# Nanobody design against an Enterococcus faecium ribonuclease H family protein

The target is a ribonuclease H family protein from Enterococcus faecium, possibly a single domain of it. The binding site lies mostly on beta strands and is largely hydrophobic.

Target sequence: MIVWLCTDASFREKSHVCGIGCQVLVGGKQYQWSTYEKDVYTSQQAETLALYYGIKRVMNEFGAKDTVLVIKSDNNSLVWRINELIDDVDLPLTNLEQRIILMMRKFKMCGLAWHARENNRCADNLARQGIQKYFKDQNKKRA

Starting nanobody (VHH): DVQLVESGGGLVQPGGSLRLSCAASESLSSVDNLAWYRQGPGEQRELVAVILEEDITLYADSVKGRFTISRDNAKNMVYLLMSNLRPEDTAVYYCNRFGYGPWGQGTQVTVSS

Here is the predicted structure of the unmutated complex.
């Protein structure tokens, strides 16, 4: 089956948190996920985490072996970086990047491509919802 | 009812190159997912290369860096440029709308010294 994954992150520099949004399209159906991660210090780190979580969700929900996964991101630097790492096994990479590459290789076919921000609005909104979840959870801890 | 007709196969030496063509009977749209498959003797048909919307291309690990899928929507054609061919690339090659539709007769590629 072909699975289309769009990811986005919403980074909050002062709070060191990102919201993560994942939109999946398969067989005319849509699936949406939203979460947050703490200890995030750069926008690039946030986008990399969104990619990691999106791929992991697709793998858990649909499996990898018979899945053609097409991933889209509006972050040009991330798309370039991951594709560079796929093509050159000797380049140094982070633990998170290594996990992404290993997961991508488990799919029947997997690719990561850029698309315009206007075409990524659902994932963006889901990432913002992740930030809202973070602040709700902080308020509950204080009550 | 889009019919896809493969051509361009033949006998080639290891390390050689070949370009396969796939002619569509009707207009192709940019939303159609198009693919090349192959089937070796006694093997199951395997996916080799796909070309998707916005001309996103993906390849099986066994052919990555050696094969290039492309299309010309104005001519209703899909191509597979095969370079640095190996004996294990010997197969009947099929063009298909990503498994959604009838299979053509295919085109034989034989890589042998």
């Amino acid at each position: 089956m072909i699975v289309w994954l769009c990811t986005d992150a919403s980074f909050r520099e002062k709070s060191h948190v990102c919201g993560i949004g994942c939109q999946v399209l398969v067989g005319g159906k849509q699936y949406q996920w939203s979460t947050y991660e703490k200890d995030v210090y750069t926008s690039q780190q946030a986008e990399t985490l969104a990619l990691y979580y999106g791929i992991k969700r697709v793998m858990n929900e649909f499996g990898a072996k018979d899945t053609v996964l097409v991933i889209k991101s509006d972050n040009n630097s991330l798309v370039w970086r991951i594709n560079e790492l796929i093509d050159d096994v000797d380049l140094p990479l982070t633990n998170l990047e290594q996990r992404i590459i290993l997961m991508m290789r488990k799919f029947k076919m997997c690719g990561l491509a850029w698309h315009a921000r206007e075409n990524n609005r659902c994932a963006d909104n889901l990432a913002r919802q992740g930030i809202q979840k973070y602040f709700k959870d902080q308020n509950k801890k204080r009550a | 009812d889009v019919q896809l007709v493969e051509s361009g196969g033949g006998l080639v030496q290891p390390g050689g190159s070949l370009r396969l063509s796939c002619a569509a009977s009707e207009s192709l749209s940019s939303v159609d997912n198009l693919a090349w498959y192959r089937q070796g003797p006694g093997e199951q048909r395997e996916l080799v290369a796909v070309i998707l919307e916005e001309d996103i291309t993906l390849y099986a690990d066994s052919v990555k860096g050696r094969f290039t899928i492309s299309r010309d929507n104005a001519k209703n054609m899909v191509y597979l440029l095969m370079s640095n061919l190996r004996p294990e690339d010997t197969a009947v090659y099929y063009c298909n709308r990503f498994g959604y539709g009838p299979w053509g007769q295919g085109t034989q590629v034989t890589v042998s010294s």

Numbering is sequential along each chain, rather than by an antibody scheme. Initially, the binder's CDR2 covers target Trp4, Val70 and Met109, and its Glu54 forms a salt bridge with target Lys72. CDR1 and CDR3 meet target Ile2, while framework Leu47 rests against target Lys108 and Met109. All structures and outcomes here are computed predictions, untested by experiment.

## p.Ile56Leu, p.Leu58Val and p.Phe98Tyr

In the starting binder, Ile56 contacts target Trp4 and Val70, Leu58 contacts target Met109, and Phe98 contacts target Ile2. With all three replaced, predicted affinity falls sharply. No reliable pose emerges, so although each replacement is chemically conservative, the contacts cannot show which is costly.

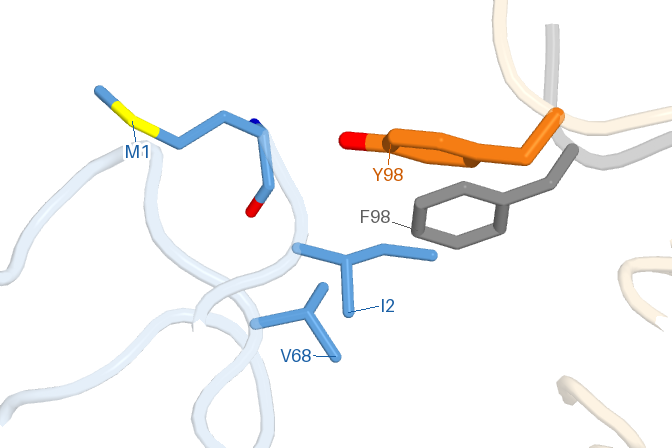
Binder p.Phe98Tyr is overlaid on the earlier pose, with the old side chain gray, the new one orange, and target Met1, Ile2 and Val68 blue. These views use one predicted model apiece and draw its polar contacts as dashes; only those that persist from model to model count as bonds in the text.

## p.Glu53Pro and p.Leu58Trp

This variant alters binder Glu53, which lies against target Trp4, and Leu58, which lies against target Met109. The modelled interface deteriorates severely, and the binder cannot be placed with confidence. Proline may restrict the CDR2 backbone, or tryptophan may be too bulky for the leucine's space.

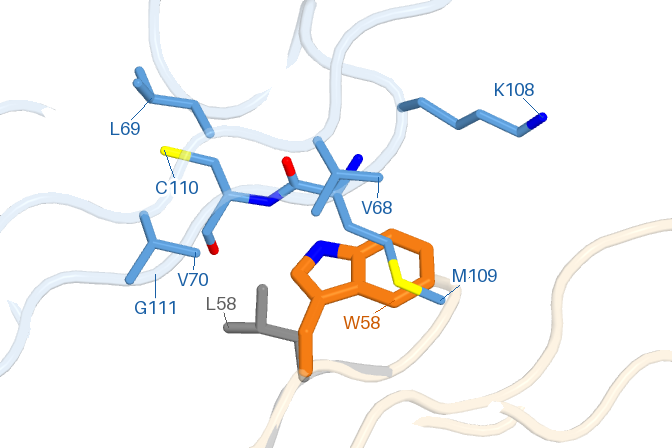
Binder p.Leu58Trp is superimposed on the earlier pose near target Val68, Val70 and Met109.

## p.Glu53Phe, p.Leu58Ile and p.Tyr59Lys

The same two binder positions change along with Tyr59, which only grazes target Met109. The combination is predicted to weaken binding greatly. Without a dependable pose the cause is unclear, though isoleucine branches closer to the backbone than leucine and may fit differently.

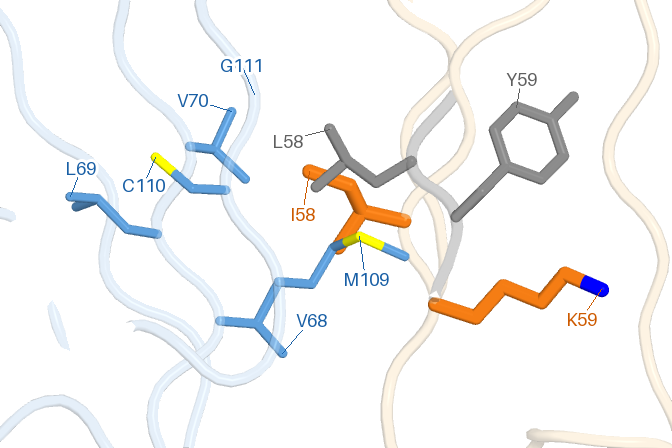
Binder p.Leu58Ile and p.Tyr59Lys appear with target Val70, Met109 and Gly111.

## p.Leu52Ile, p.Glu53Tyr and p.Leu58Trp

Binder Leu52 and Glu53 both lean on target Trp4, and Leu58 on target Met109. Predicted affinity drops steeply, leaving the starting sequence as the best design so far. No convincing complex is obtained; the added aromatic side chains could crowd CDR2.

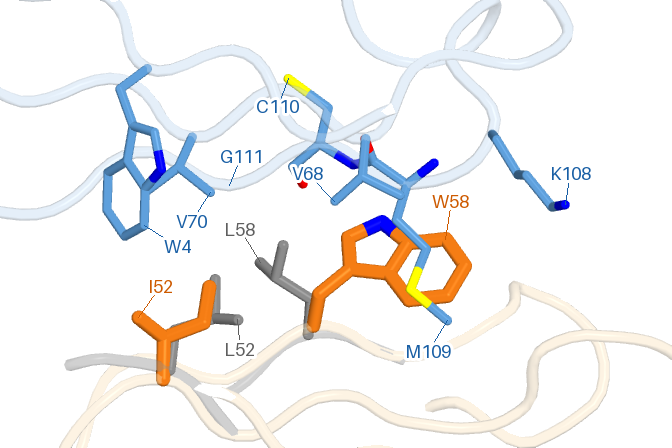
Binder p.Leu58Trp and p.Leu52Ile are laid over the earlier pose beside target Trp4, Val70 and Met109.

## p.Asn33His and p.Gly99Asp

Binder Asn33 in CDR1 touches target Ile2, whereas Gly99 in CDR3 has no lasting partner. The modelled interface improves, and both replacements are carried forward.

His33 keeps the Ile2 contact, Asp99 brushes target Met1, and binder Leu52 now reaches Ile2 too. The histidine ring may offer more packing surface, and aspartate may suit the target's nearby amino terminus, but their contributions cannot be separated.

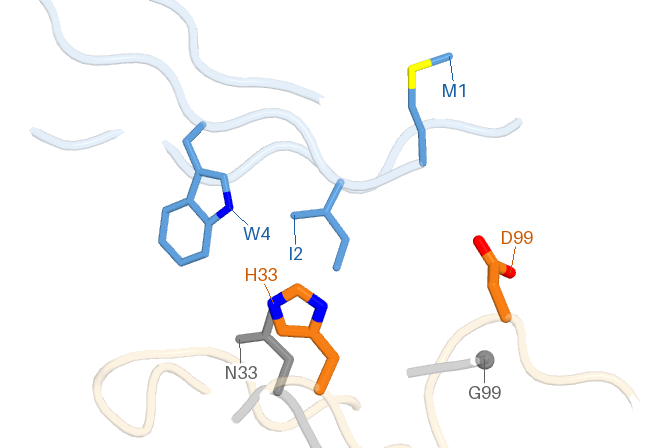
Binder p.Asn33His and p.Gly99Asp are shown with target Met1, Ile2 and Trp4.

## p.Val50Leu and p.Leu58Tyr

Binder Val50 and Leu58 both contact target Met109, and both become larger here. This is predicted to diminish binding substantially, so neither replacement is kept. The pose is uncertain, but overfilling the space around Met109 is a plausible cause.

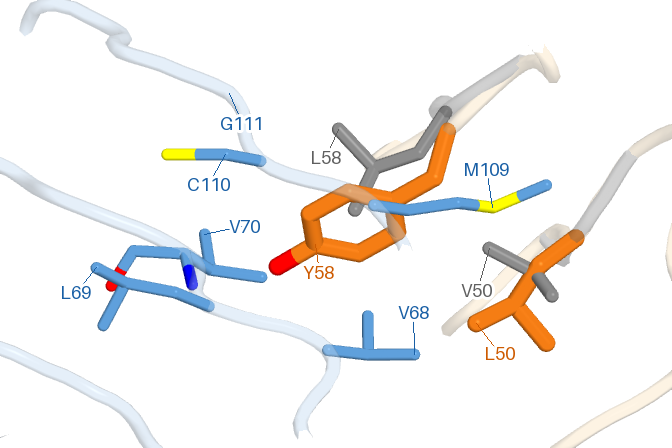
Binder p.Leu58Tyr and p.Val50Leu are overlaid on the earlier pose near target Val68, Val70 and Met109.

## p.Ile56Met, p.Tyr59Met and p.Phe98Ile

In the best design so far, Ile56 meets target Trp4, Val70 and Lys72, Tyr59 skims target Met109, and Phe98 covers target Ile2 and Val68. Predicted affinity rises, making this variant the best design so far.

Met56 keeps Val70 and trades its other partners for target Gly111 and Ala113. Ile98 adds target Met1, while Met59 stays marginal. Elsewhere, binder Asp32 gains target Trp4, Asp99 settles against Met1, and Leu52 moves from Ile2 to Val70; binder Val50 and Glu53 lose their contacts. Flexible methionine and smaller isoleucine may together let the binder seat better on the strands.

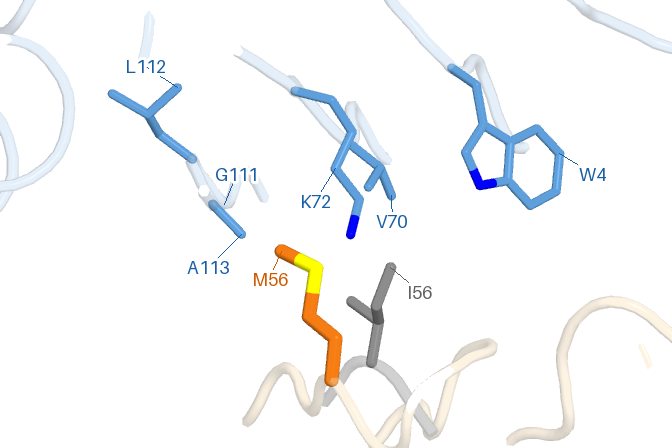
Binder p.Ile56Met is shown among target Trp4, Val70, Lys72, Gly111 and Ala113.

## p.Met56Trp and p.Met59Val

Binder Met56 spans target Val70, Gly111 and Ala113, while Met59 hardly reaches target Met109. The modelled interface deteriorates markedly, and both methionines stay.

Trp56 retains those partners and adds target Leu112, and Val59 remains peripheral. However, binder Asp32 loses Trp4, and Ile98 loses Met1 and Val68. The large ring may gain local contact at the price of displacing the other loops.

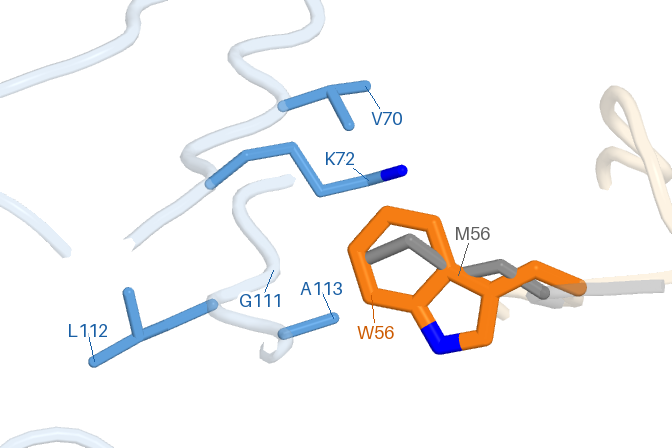
Binder p.Met56Trp appears beside target Val70, Gly111, Leu112 and Ala113.

## p.Leu52Met and p.Ile98Tyr

Binder Leu52 sits on target Val70, and Ile98 on target Met1, Ile2 and Val68. Replacing them is predicted to weaken binding, and the variant is set aside.

The binder shifts, bringing Met52 to target Ala113 and Tyr98 to target Trp4 and Leu25. Binder Asp32 leaves Trp4 for a salt bridge with target Lys72, a hydrogen bond to His115 and contact with Asn119. These gains apparently fail to offset lost packing, including binder His33 on Ile2 and Met56 on Val70.

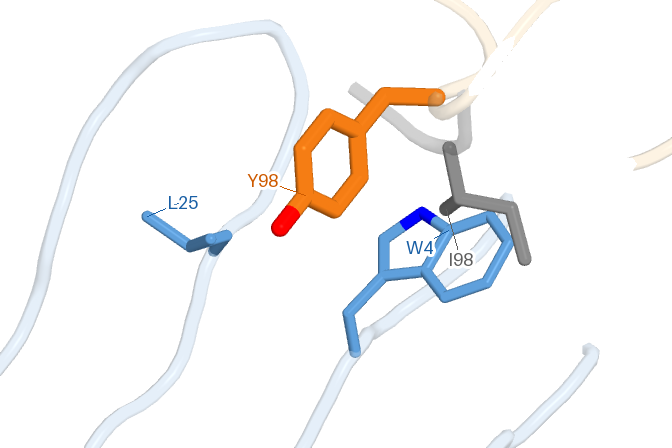
Binder p.Ile98Tyr is shown with target Trp4 and Leu25, the old binder superimposed on the new pose.

## p.Leu58Val, p.Ile98Leu and p.Asp99Gly

Binder Leu58 contacts target Met109, Ile98 covers the patch around target Ile2, and Asp99 both touches target Met1 and hydrogen-bonds to its backbone. Predicted affinity falls far below that of the best design so far. No trustworthy pose results. Glycine cannot supply a side-chain hydrogen bond, but either aliphatic replacement could also contribute.

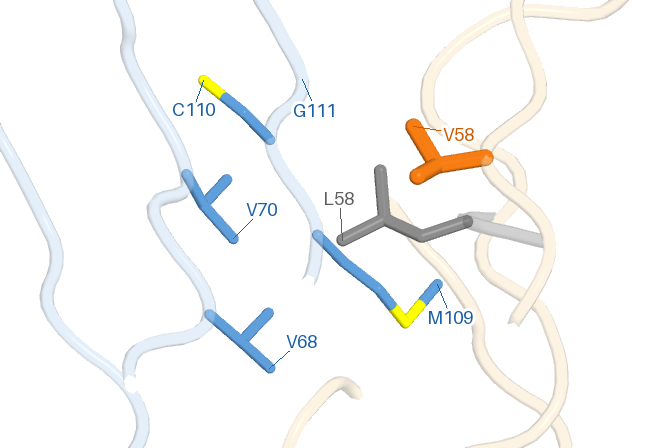
Binder p.Leu58Val appears with target Val68, Val70 and Met109.

## p.Asp32Ala and p.Leu58Ile

Binder Asp32 rests against target Trp4, and Leu58 against target Met109. The pair of replacements is predicted to diminish binding greatly and is not retained.

Ala32 makes no persistent contact. Ile58 keeps Met109 and adds target Gly111, yet binder Ile98 loses Met1 and Val68. A shorter side chain at 32 or altered branching at 58 may tilt the binder.

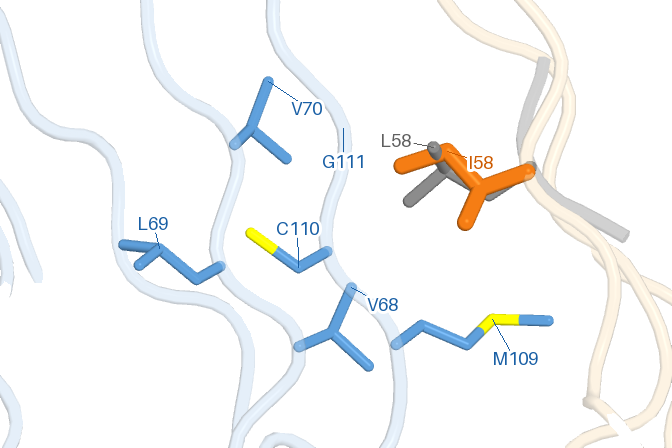
Binder p.Leu58Ile is drawn beside target Val70, Met109 and Gly111.

## p.Ser29Asp, p.Ser30Gly and p.Glu53Asp

Binder Ser29 and Ser30 in CDR1, and Glu53 in CDR2, have no stable target partner in the best design so far. Their replacement is predicted to boost binding, and all three new residues are carried forward. These make no steady contact either, so direct interactions do not explain the gain. Loop conformation or longer-range electrostatics might.

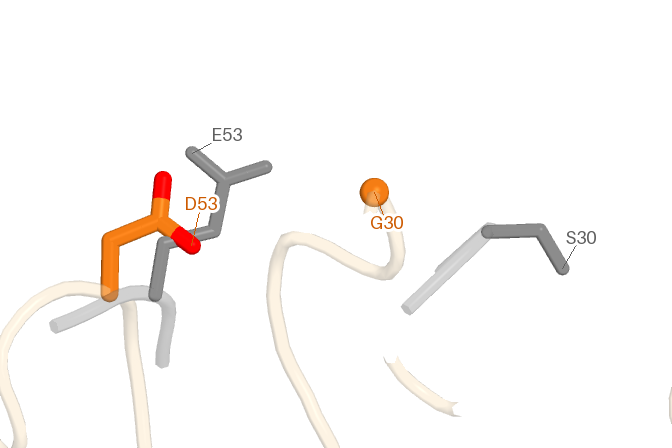
Binder p.Glu53Asp and p.Ser30Gly are shown, with no target residue near enough to draw.

## p.Asp32Met, p.Ile98Tyr and p.Asp99Ile

Binder Asp32 meets target Trp4, while Ile98 and Asp99 together engage target Met1, Ile2 and Val68. The modelled interface deteriorates badly, and the variant is dropped. Its placement is unresolved, but isoleucine cannot reproduce aspartate's hydrogen bond, and tyrosine may fit poorly at 98.

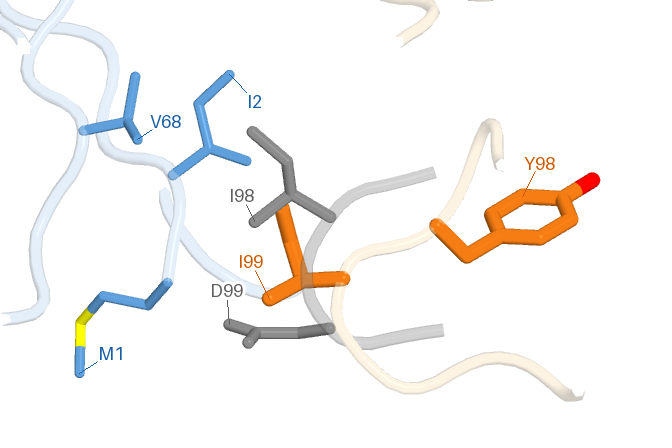
Binder p.Ile98Tyr and p.Asp99Ile are laid over the earlier pose with target Met1, Ile2 and Val68.

## p.Asp53Glu, p.Met56Ile and p.Ile98Phe

Three binder positions return to their starting residues. Beforehand, Asp53 has no steady partner, Met56 contacts target Val70 and Gly111 through Ala113, and Ile98 contacts target Met1, Ile2 and Val68. Predicted affinity falls steeply, so the reversions are discarded.

Binder Leu52, Glu53 and Ile56 gather on Trp4 again, and Val50 regains Met109. Phe98 misses Met1, Asp99 loses its hydrogen bond, and Asp32 leaves Trp4. This suggests that the arrangement with CDR1 on Trp4 and CDR2 reaching Ala113 is the more favorable one.

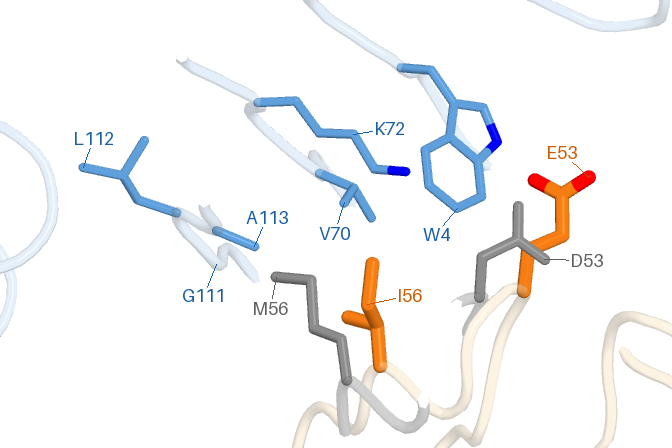
Binder p.Met56Ile and p.Asp53Glu appear with target Trp4, Val70, Gly111 and Ala113.

## p.Asp32Tyr, p.Leu58Ala and p.Asp99Glu

Binder Asp32, Leu58 and Asp99 contact target Trp4, Met109 and Met1, respectively. This variant is predicted to weaken binding severely and is not adopted. No pose is reliable. Alanine may leave a gap, tyrosine may crowd Trp4, and glutamate may be too long for the hydrogen bond.

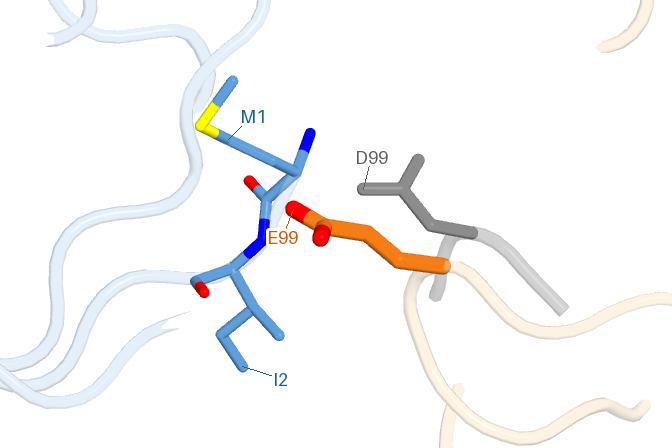
Binder p.Asp99Glu is overlaid on the earlier pose beside target Met1 and Ile2.

## The replacements in combination

The best design overall carries p.Ser29Asp, p.Ser30Gly, p.Asn33His, p.Glu53Asp, p.Ile56Met, p.Tyr59Met, p.Phe98Ile and p.Gly99Asp. Its interface is modelled confidently and improves greatly on the start.

Final sequence: DVQLVESGGGLVQPGGSLRLSCAASESLDGVDHLAWYRQGPGEQRELVAVILDEDMTLMADSVKGRFTISRDNAKNMVYLLMSNLRPEDTAVYYCNRIDYGPWGQGTQVTVSS

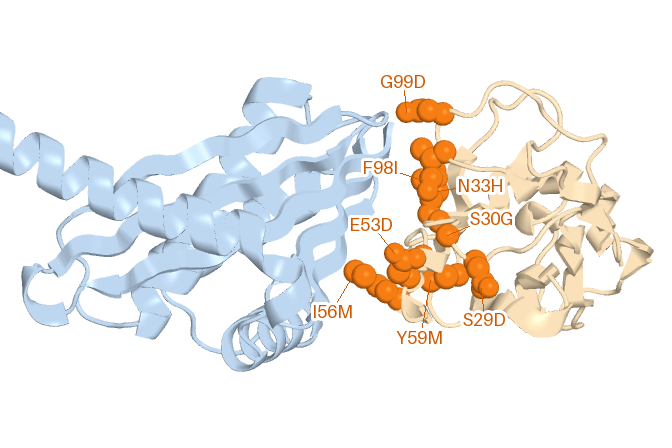
The final complex shows the target in pale blue and the binder in pale orange, with side chains that differ from the start as orange spheres.

## What this target wants from a binder

The predictions favor medium-sized, nonaromatic hydrophobic side chains across the strands. Binder Met56 spans target Val70 and Gly111 through Ala113, Ile98 covers Met1, Ile2 and Val68, Leu52 meets Val70, and Leu47 and Leu58 rest on Met109.

Around these, they favor polar residues: binder Asp32 and His33 against target Trp4, with His33 also on Ile2, and Asp99 hydrogen-bonded to the Met1 backbone. Binder Glu54 keeps its salt bridge to target Lys72, although neither it nor Leu47 is ever varied.

The predictions disfavor variants with tryptophan at binder position 56, an aromatic residue at 98, or replacements of Asp32 or Asp99. Every variant that replaces Leu58, whether with something smaller, larger or differently branched, fares far worse. Because no replacement is tried alone, these preferences are inferred from combinations.